A lone tryptophan, set in a helix beside alanines and a leucine, marked the binding site on the target, an HdeA/HdeB family protein from Marivita. Every structure and binding outcome described here came from computation, and none was measured experimentally.

Target sequence: MIRTAFATCALVLSLASPTVAQNAAKEAECRKQGQIATNIMSERKSGSNARRAERRVIRSLPDDANNYEVAIPALVAWIYSLPEDQMTPEVSNALYQACLAQ

Starting antibody Fv: VH: QVQLQQSGPRLVRPSQTLSLTCAISGDSTFKAVLLVSWIRQSPSRGLEWLGRTLYSVGGNNDYAVSVKSRITVNPDTSRNQFTLQLNSVTPEDTALYYCARIHPFFQALDIWGQGTLVTVSS VL: QSALTQPASVSGSPGQSITISCTGTSSDIGGYNFVSWYQQHPDKAPKVLLYEVSPRSSGVSSRFSGSKSGNTASLTISGLQAEDQADYHCSSVTRNGQQVFGGGTKLTVL

This is the structural model for those sequences.
């Protein structure tokens, strides 16, 4: 007789409350906004001008972020106006944190 | 929190230039991602977007097709403000004028100024 | 003429649910998920309720919900209350970055 230990892993799933699920979705959305800023800074650091950066960043948008294409020109203009010593990961973190605060 | 405070004349004569100011105040640690739009409201037209600009040196401006021949929206980062100029006004430009922050990712007007009622009349 | 079409008025009784429609085109509501809804009480500036079709702005009651199908967005207010009596505006964005508004809907709570 084989006794299967049913102890288990199926109970690992703590049911997320609607509030916890909503916060996770918001965090994922806000992480996308931070990543867009990172991608724009990467283009500037690689020597792209603003127009090329705009096209390349729009083209690289993941399918679930294609709606952001209208925001990219203004964000590129902003990031390209920063002093070079201010092009740091704090730019992306600030956008992420501002998004979470909404 | 960012707050928008509006100022400008309330009476303007036909053919003159309407000039309004929107001052930015509050915690501005990260002001550089600030898009400001101008919106007006009248009984006959409802809410009407006029234009927007980026709060940065050099700006980045878009204007509504309906007013683009007469409008200028400028950032003034040295004074923490935006300006609206609308040239050659007529009585049909009589409206309640708002400035509002537009969220660059959500495209939502999430902070509004208090409004300035401008009358265009002889 | 408003770029987006809303009913001029809607009415409901306390406790009912009402829905306000906002119809645009494939170049705005149909093309992007940048639908926003604003509540405006008399003599007050508009206040954002919803953005990106359905997410609620901070502090907005869960009685407010939004959806979109094709070129039409909808705001639903459940459990209608007297303070919900206000003007409601929808907005969207076109491909070239123009903000567009509906004509507004006056909600009367009877």
């Amino acid at each position: 007789m084989i006794r299967t230990a049913f102890a288990t892993c199926a109970l690992v799933l703590s049911l997320a409350s609607p509030t916890v699920a909503q916060n996770a979705a918001k965090e994922a959305e806000c992480r996308k906004q931070g990543q867009i800023a990172t991608n724009i800074m990467s283009e500037r650091k690689s020597g792209s001008n603003a127009r090329r950066a705009e096209r390349r960043v729009i083209r690289s948008l993941p399918d679930d972020a294609n709606n952001y294409e209208v925001a990219i020109p203004a964000l590129v203009a902003w990031i390209y106006s920063l002093p070079e010593d201010q092009m740091t990961p704090e730019v992306s973190n600030a956008l992420y944190q501002a998004c979470l605060a909404q | 929190q960012v707050q928008l405070q509006q100022s400008g004349p309330r009476l303007v004569r036909p053919s003159q230039t309407l000039s309004l100011t929107c001052a930015i105040s509050g915690d501005s640690t990260f002001k550089a991602v600030l898009l400001v739009s101008w919106i007006r409201q009248s009984p006959s037209r409802g809410l009407e977007w006029l234009g927007r600009t980026l709060y940065s040196v050099g700006g980045n401006n878009d204007y509504a097709v309906s007013v683009k021949s007469r409008i200028t929206v400028n950032p003034d980062t040295s004074r923490n403000q935006f300006t609206l100029q609308l040239n050659s006004v007529t009585p049909e430009d009589t409206a309640l004028y708002y400035c509002a922050r537009i969220h660059p990712f959500f495209q939502a007007l999430d902070i509004w100024g208090q409004g300035t009622l401008v009358t265009v009349s002889s | 003429q408003s770029a987006l079409t809303q009913p001029a008025s809607v009415s409901g009784s306390p406790g009912q649910s009402i829905t306000i429609s906002c119809t645009g085109t494939s170049s705005d509501i149909g093309g992007y998920n940048f639908v926003s809804w604003y509540q405006q009480h008399p003599d007050k500036a508009p206040k954002v309720l919803l953005y990106e079709v359905s997410p609620r702005s901070s502090g907005v009651s869960s009685r407010f919900s939004g959806s979109k199908s094709g070129n039409t967005a909808s705001l639903t207010i459940s459990g209608l209350q007297a303070e919900d009596q206000a003007d409601y505006h929808c907005s969207s964005v076109t491909r070239n970055g123009q903000q567009v508004f509906g004509g507004g809907t006056k909600l009367t709570v009877l």

Antibody residues carry the prefix VH or VL and are numbered sequentially along each chain; residues without a prefix belong to the target. Each step made one or more replacements in the incumbent, the best design so far, and was judged against it.

In step 1, VL N33M was predicted to destabilize the complex. The asparagine, in CDR-L1, had formed a backbone hydrogen bond with N67. The variant could not be placed reliably on the target, so the fate of that bond was unknown, and the starting design was kept.

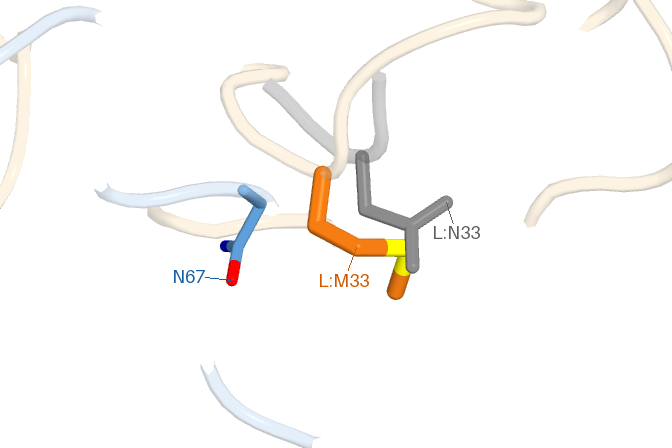
VL N33M is shown near N67, with the old side chain in gray, the new one in orange and the target in blue. The close-ups each come from a single predicted structure, whose polar contacts are dashed; the text goes by what most predictions agree on, which may be fewer bonds.

Step 2, VH F105R, was computed to be strongly unfavorable. This CDR-H3 phenylalanine had rested against Q33, I36, Y68 and L75. No dependable binding geometry emerged for the arginine variant, but a charged group was probably ill suited to such largely nonpolar surroundings.

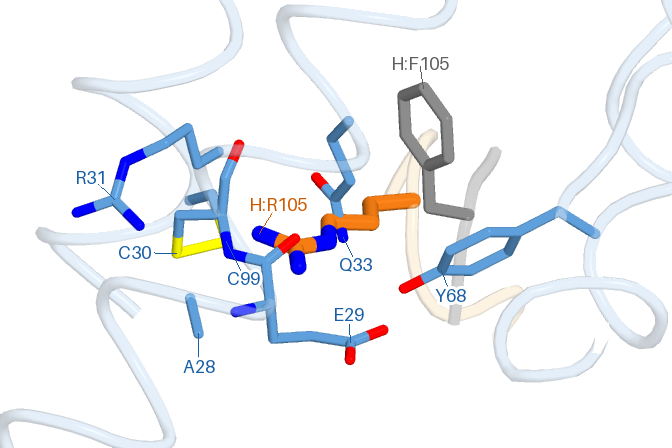
VH F105R is overlaid on the earlier design's pose, among A28, E29, C30, R31, Q33, Y68 and C99.

Step 3 combined VH V33Y, VL N33Y and VL E52M and was predicted to be deleterious. Previously, VH V33 in CDR-H1 had touched W78, VL N33 had bonded to N67, and VL E52 in CDR-L2 had sat near the similarly charged E29. The variant's placement was uncertain, and no single replacement could be blamed.

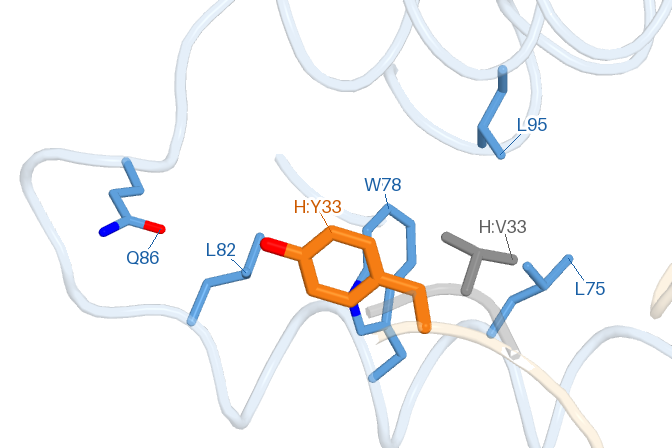
VH V33Y is superimposed on the earlier design's pose, with L75, W78, L82, Q86 and L95.

In step 4, VH F30M, VL F34I and VL E52R were together predicted to be neutral. VH M30 met W78 where the phenylalanine had met A94, and VL I34 kept N67 and V70 but lost Y68. VL R52 turned a like-charge pairing with E29 into a salt bridge. Contacts with L75, A77 and Q102 disappeared elsewhere, perhaps offsetting that gain, and the set was not adopted.

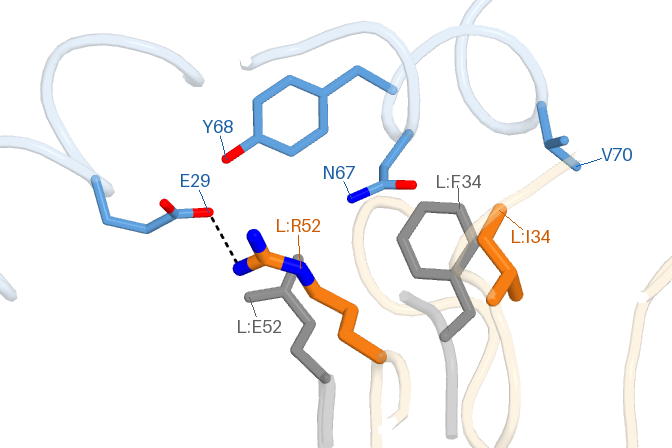
VL F34I and VL E52R appear with E29, N67, Y68 and V70.

VL S58H, in step 5, was computed to make little difference and was not retained. Serine and histidine alike only grazed Q102 from CDR-L2, suggesting a peripheral position. VL F34 also lost its contact with Y68, at no evident cost.

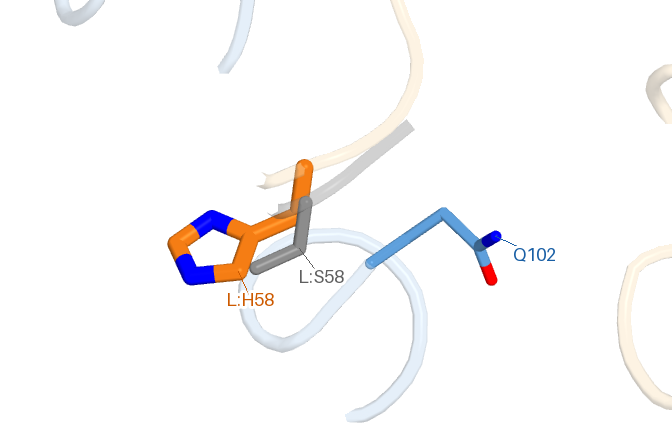
VL S58H is shown beside Q102.

Step 6 introduced VH P104L, which was predicted to stabilize the complex. The CDR-H3 proline had contacted L75, whereas leucine reached both A71 and L75, plausibly covering this nonpolar helical surface more fully. Other packing shifted too: VH F30 gained L95, VH L54 took over A74 from VH L35, VH F105 exchanged I36 for A71, and VL F34 lost Y68. The variant became the incumbent.

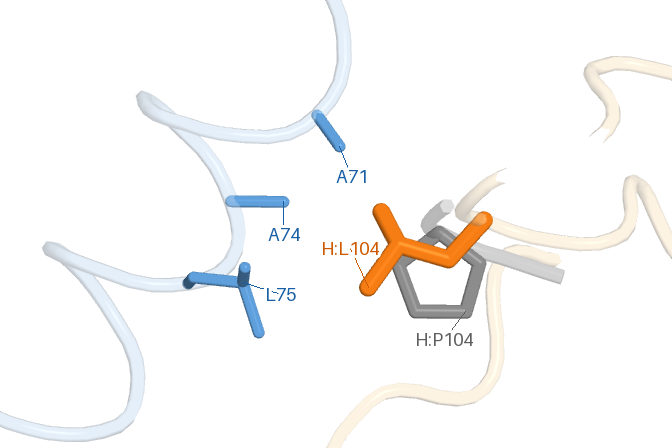
VH P104L is shown with A71, A74 and L75.

Step 7, comprising VH L54E, VH N60L and VL F34R, was computed to be unfavorable. In CDR-H2, VH E54 still lay against A74, and VH L60 engaged P73, A74 and A77 where asparagine had only brushed A77. VL R34 kept V70 and traded packing against N67 for a hydrogen bond to its backbone. The cost of moving two charges out of water and against nonpolar residues may have outweighed the new contacts.

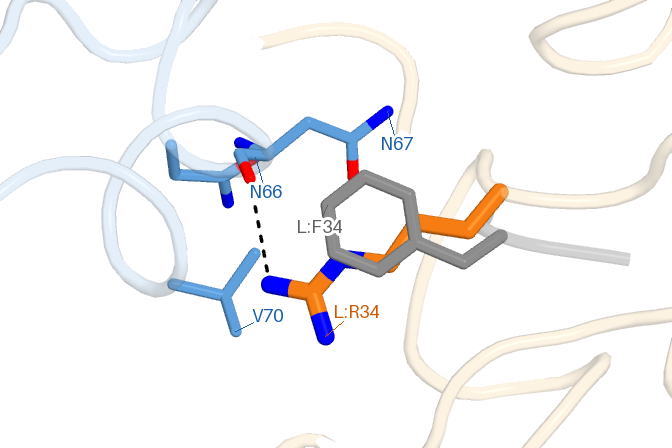
VL F34R appears alongside N66, N67 and V70.

In step 8, VH F30M, VH V57R and VH F105N were predicted to destabilize the complex severely. VH F30 had lain against W78, A94, L95 and A98; VH V57 had skimmed A77, W78 and S81; and VH F105 had nestled among Q33, Y68, A71 and L75. The variant yielded no trustworthy model. Step 2 made loss of the VH F105 ring a likely contributor, although it was not isolated here.

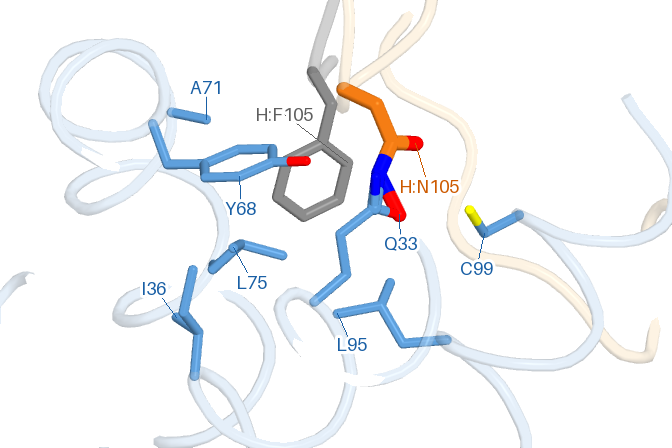
VH F105N is shown among Q33, I36, Y68, A71, L75, L95 and C99.

For step 9, VL F34G was predicted to be deleterious. Removing this CDR-L1 side chain ended its packing against N67 and V70, and the salt bridge from VL R95 to E69 was also lost. A new contact between VH V33 and L95 apparently did not compensate.

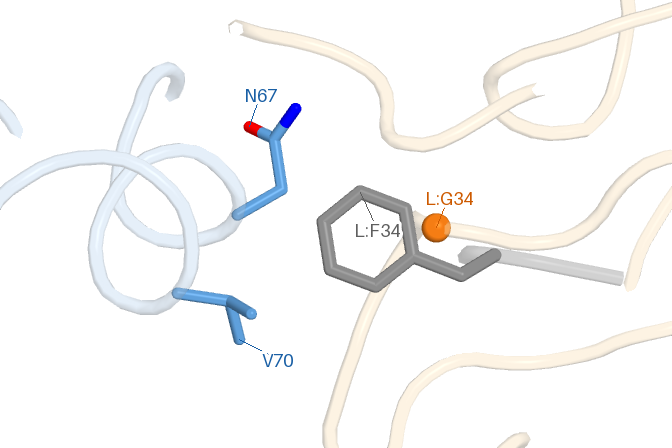
VL F34G is drawn with N67 and V70.

Step 10 joined VH A32M, VH L35M and VH N60A, a combination computed to be unfavorable. The CDR-H1 methionines found no new partners, with VH M32 still on W78 and VH M35 still marginal at A74, while VH A60 gave up a faint contact with A77. VH L54 also lost A74, and VL E52 approached E29. Reduced packing and charge repulsion could both have contributed.

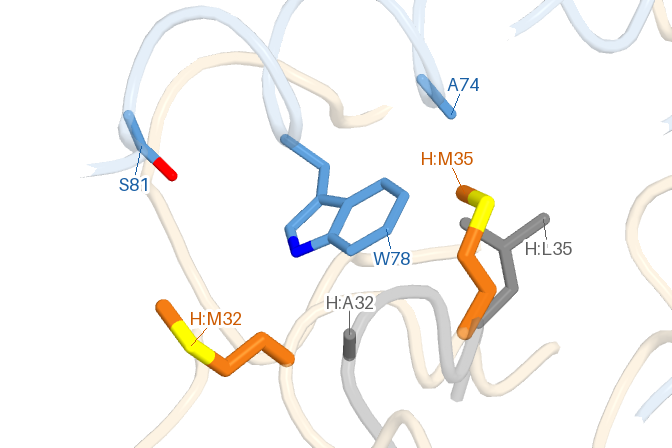
VH A32M and VH L35M appear with A74, W78 and S81.

In step 11, VH F30Y was predicted to be neutral. Phenylalanine had contacted W78, A94, L95 and A98, yet tyrosine held no consistent contact at all. That packing therefore seemed to contribute little, and the incumbent stood.

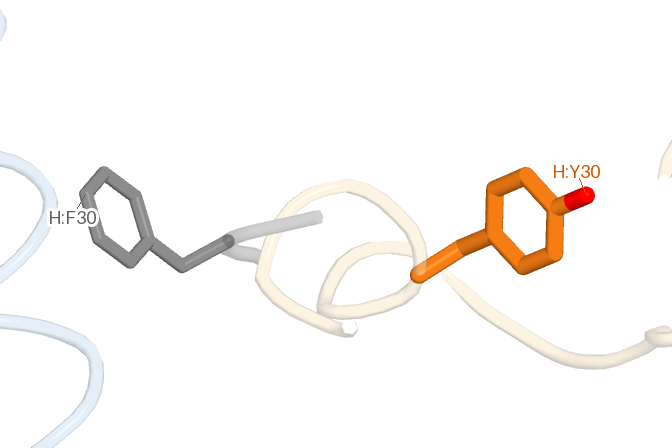
VH F30Y is shown with the old binder overlaid on the new pose and no target residue near enough to draw.

Step 12, VL F34L, was predicted to stabilize the complex markedly and gave a new incumbent. Leucine contacted N67 and V70 just as phenylalanine had, while VH L54 lost A74, so the contacts alone did not explain the gain. Leucine may have fitted this surface better than a flat ring while supplying the bulk that glycine lacked. Isoleucine had brought no gain in step 4, but it branches differently and had come with other replacements.

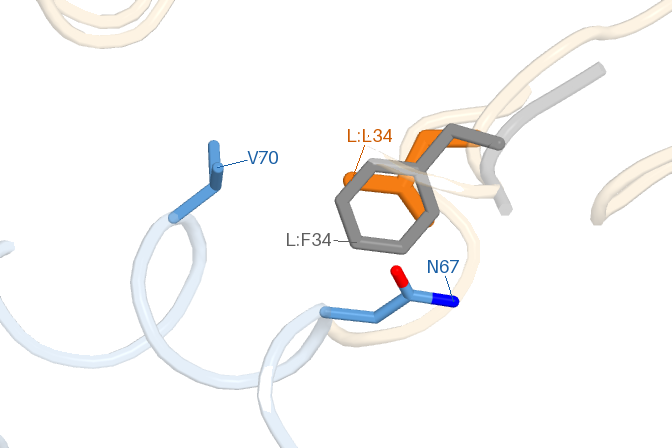
VL F34L is drawn with N67 and V70.

In step 13, VH V57A, VL G31L and VL Y32F were jointly predicted to be beneficial, and all were carried forward. Neither residue at VH 57 engaged the target consistently, and both at VL 31 only brushed N66. VL F32 kept the ring's contacts with N66, E69 and V70 but lost the hydrogen bond to E69, against which VL R95 now packed. The hydroxyl thus appeared dispensable, although the gain could not be assigned to any one replacement.

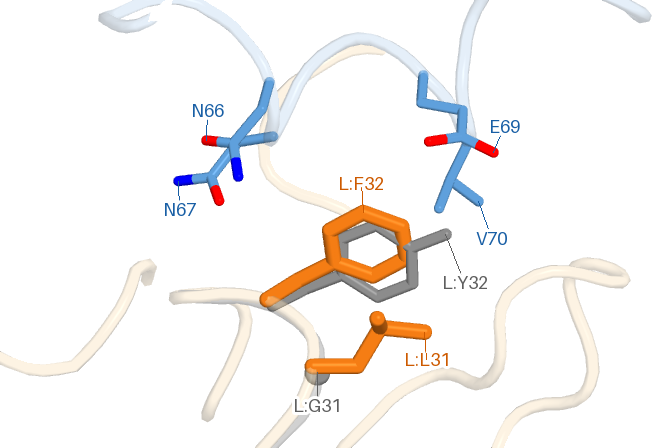
VL Y32F and VL G31L are shown with N66, N67, E69 and V70.

Step 14 brought together VH L104R, VL F32T and VL G97M and was computed to be highly unfavorable. VH L104 had covered A71 and L75, VL F32 had lain across N66, E69 and V70, and VL G97 in CDR-L3 had just reached V70. The new arrangement could not be modelled with confidence. A charge on the nonpolar patch, loss of the ring and crowding near V70 were all possible causes.

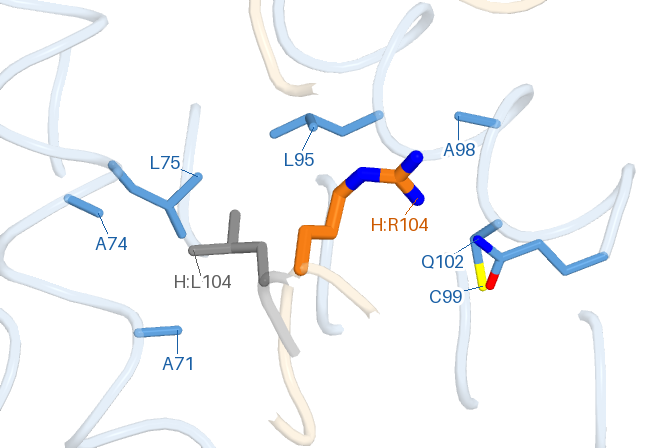
VH L104R appears among A71, A74, L75, L95, A98, C99 and Q102.

VH A32L, in step 15, was predicted to leave stability essentially unchanged and was set aside. Alanine had made glancing contact with W78, whereas leucine settled against A94. As in step 11, packing near A94 seemed to matter little.

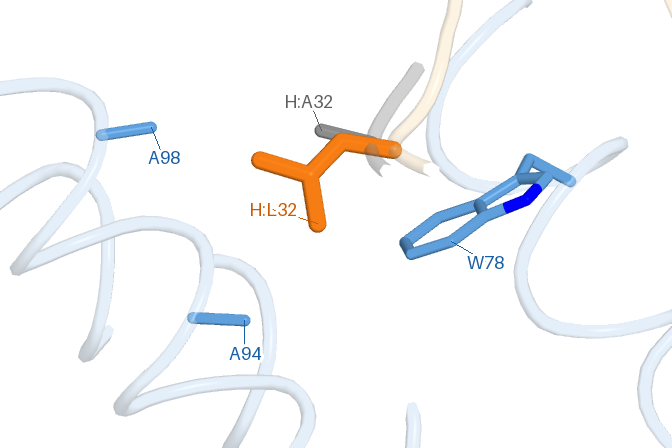
VH A32L is shown with W78, A94 and A98.

In step 16, VH S56N was predicted to be neutral. The CDR-H2 serine had no persistent partner, and asparagine only skimmed W78. VH F30 regained A94, L95 and A98, but this did not displace the incumbent.

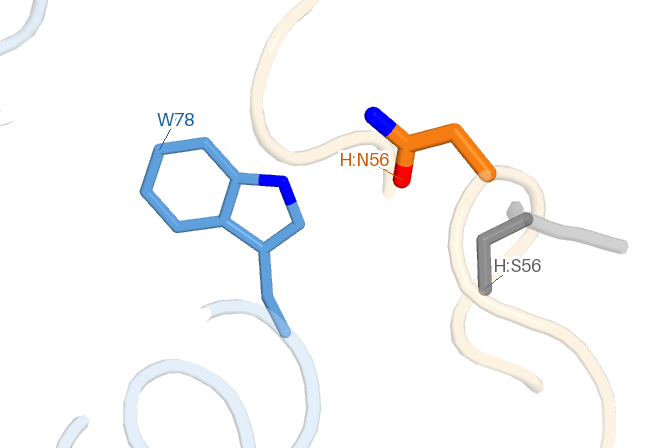
VH S56N is drawn beside W78.

Step 17, VH F106G, was computed to be neither favorable nor unfavorable and was not kept. This CDR-H3 ring had scarcely reached Q102, and glycine made no lasting contact. Unlike its neighbor VH F105, it apparently had little packing to lose.

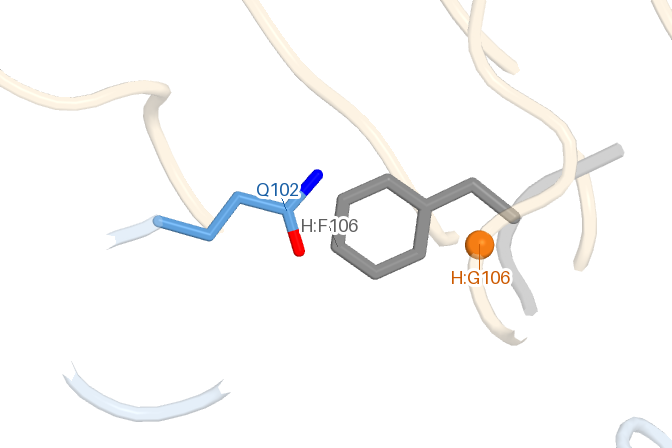
VH F106G is shown near Q102.

The best design overall was the incumbent from step 13, carrying VH V57A, VH P104L, VL G31L, VL Y32F and VL F34L. It was predicted to form a far more stable complex than the starting design, and its interface was modelled with confidence.

Final antibody Fv: VH: QVQLQQSGPRLVRPSQTLSLTCAISGDSTFKAVLLVSWIRQSPSRGLEWLGRTLYSAGGNNDYAVSVKSRITVNPDTSRNQFTLQLNSVTPEDTALYYCARIHLFFQALDIWGQGTLVTVSS VL: QSALTQPASVSGSPGQSITISCTGTSSDIGLFNLVSWYQQHPDKAPKVLLYEVSPRSSGVSSRFSGSKSGNTASLTISGLQAEDQADYHCSSVTRNGQQVFGGGTKLTVL

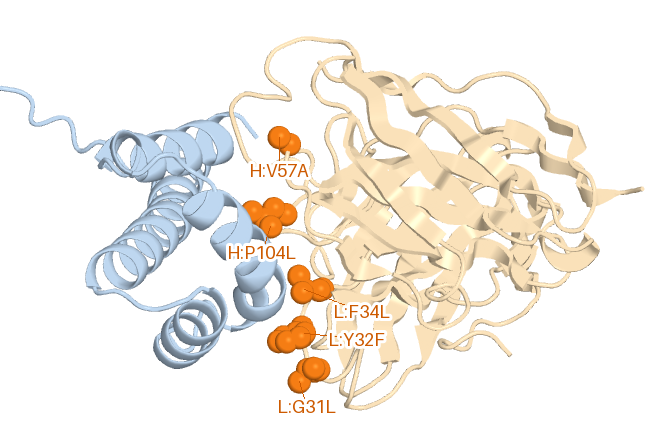
The whole final complex is shown with the target in pale blue, the binder in pale orange and the side chains that differ from the start as orange spheres.

Overall, the predictions favored well-fitted nonpolar side chains along the target's helical surface from N66 to W78. In CDR-H3, this meant leucine at VH 104 over A71 and L75, and phenylalanine at VH 105 against Q33, Y68 and A71. In CDR-L1, it meant leucine at VL 34 against N67 and V70, asparagine at VL 33 bonded to N67, and probably an aromatic ring at VL 32. Around this core, VH V33, VH L35, VH L54 and VH N60 covered A74, A77 and W78, VH H103 hydrogen-bonded to Q102, and VL R95 formed a salt bridge with E69, although none of these was tested alone.

The predictions disfavored arginine at VH 105, methionine at VL 33 and glycine at VL 34. Combined replacements also argued, less certainly, against charges at VH 54, VH 104 and VL 34. Single replacements at VH 30, VH 32, VH 56, VH 106 and VL 58 made little computed difference, suggesting that fit at the core mattered more than added contacts at the rim.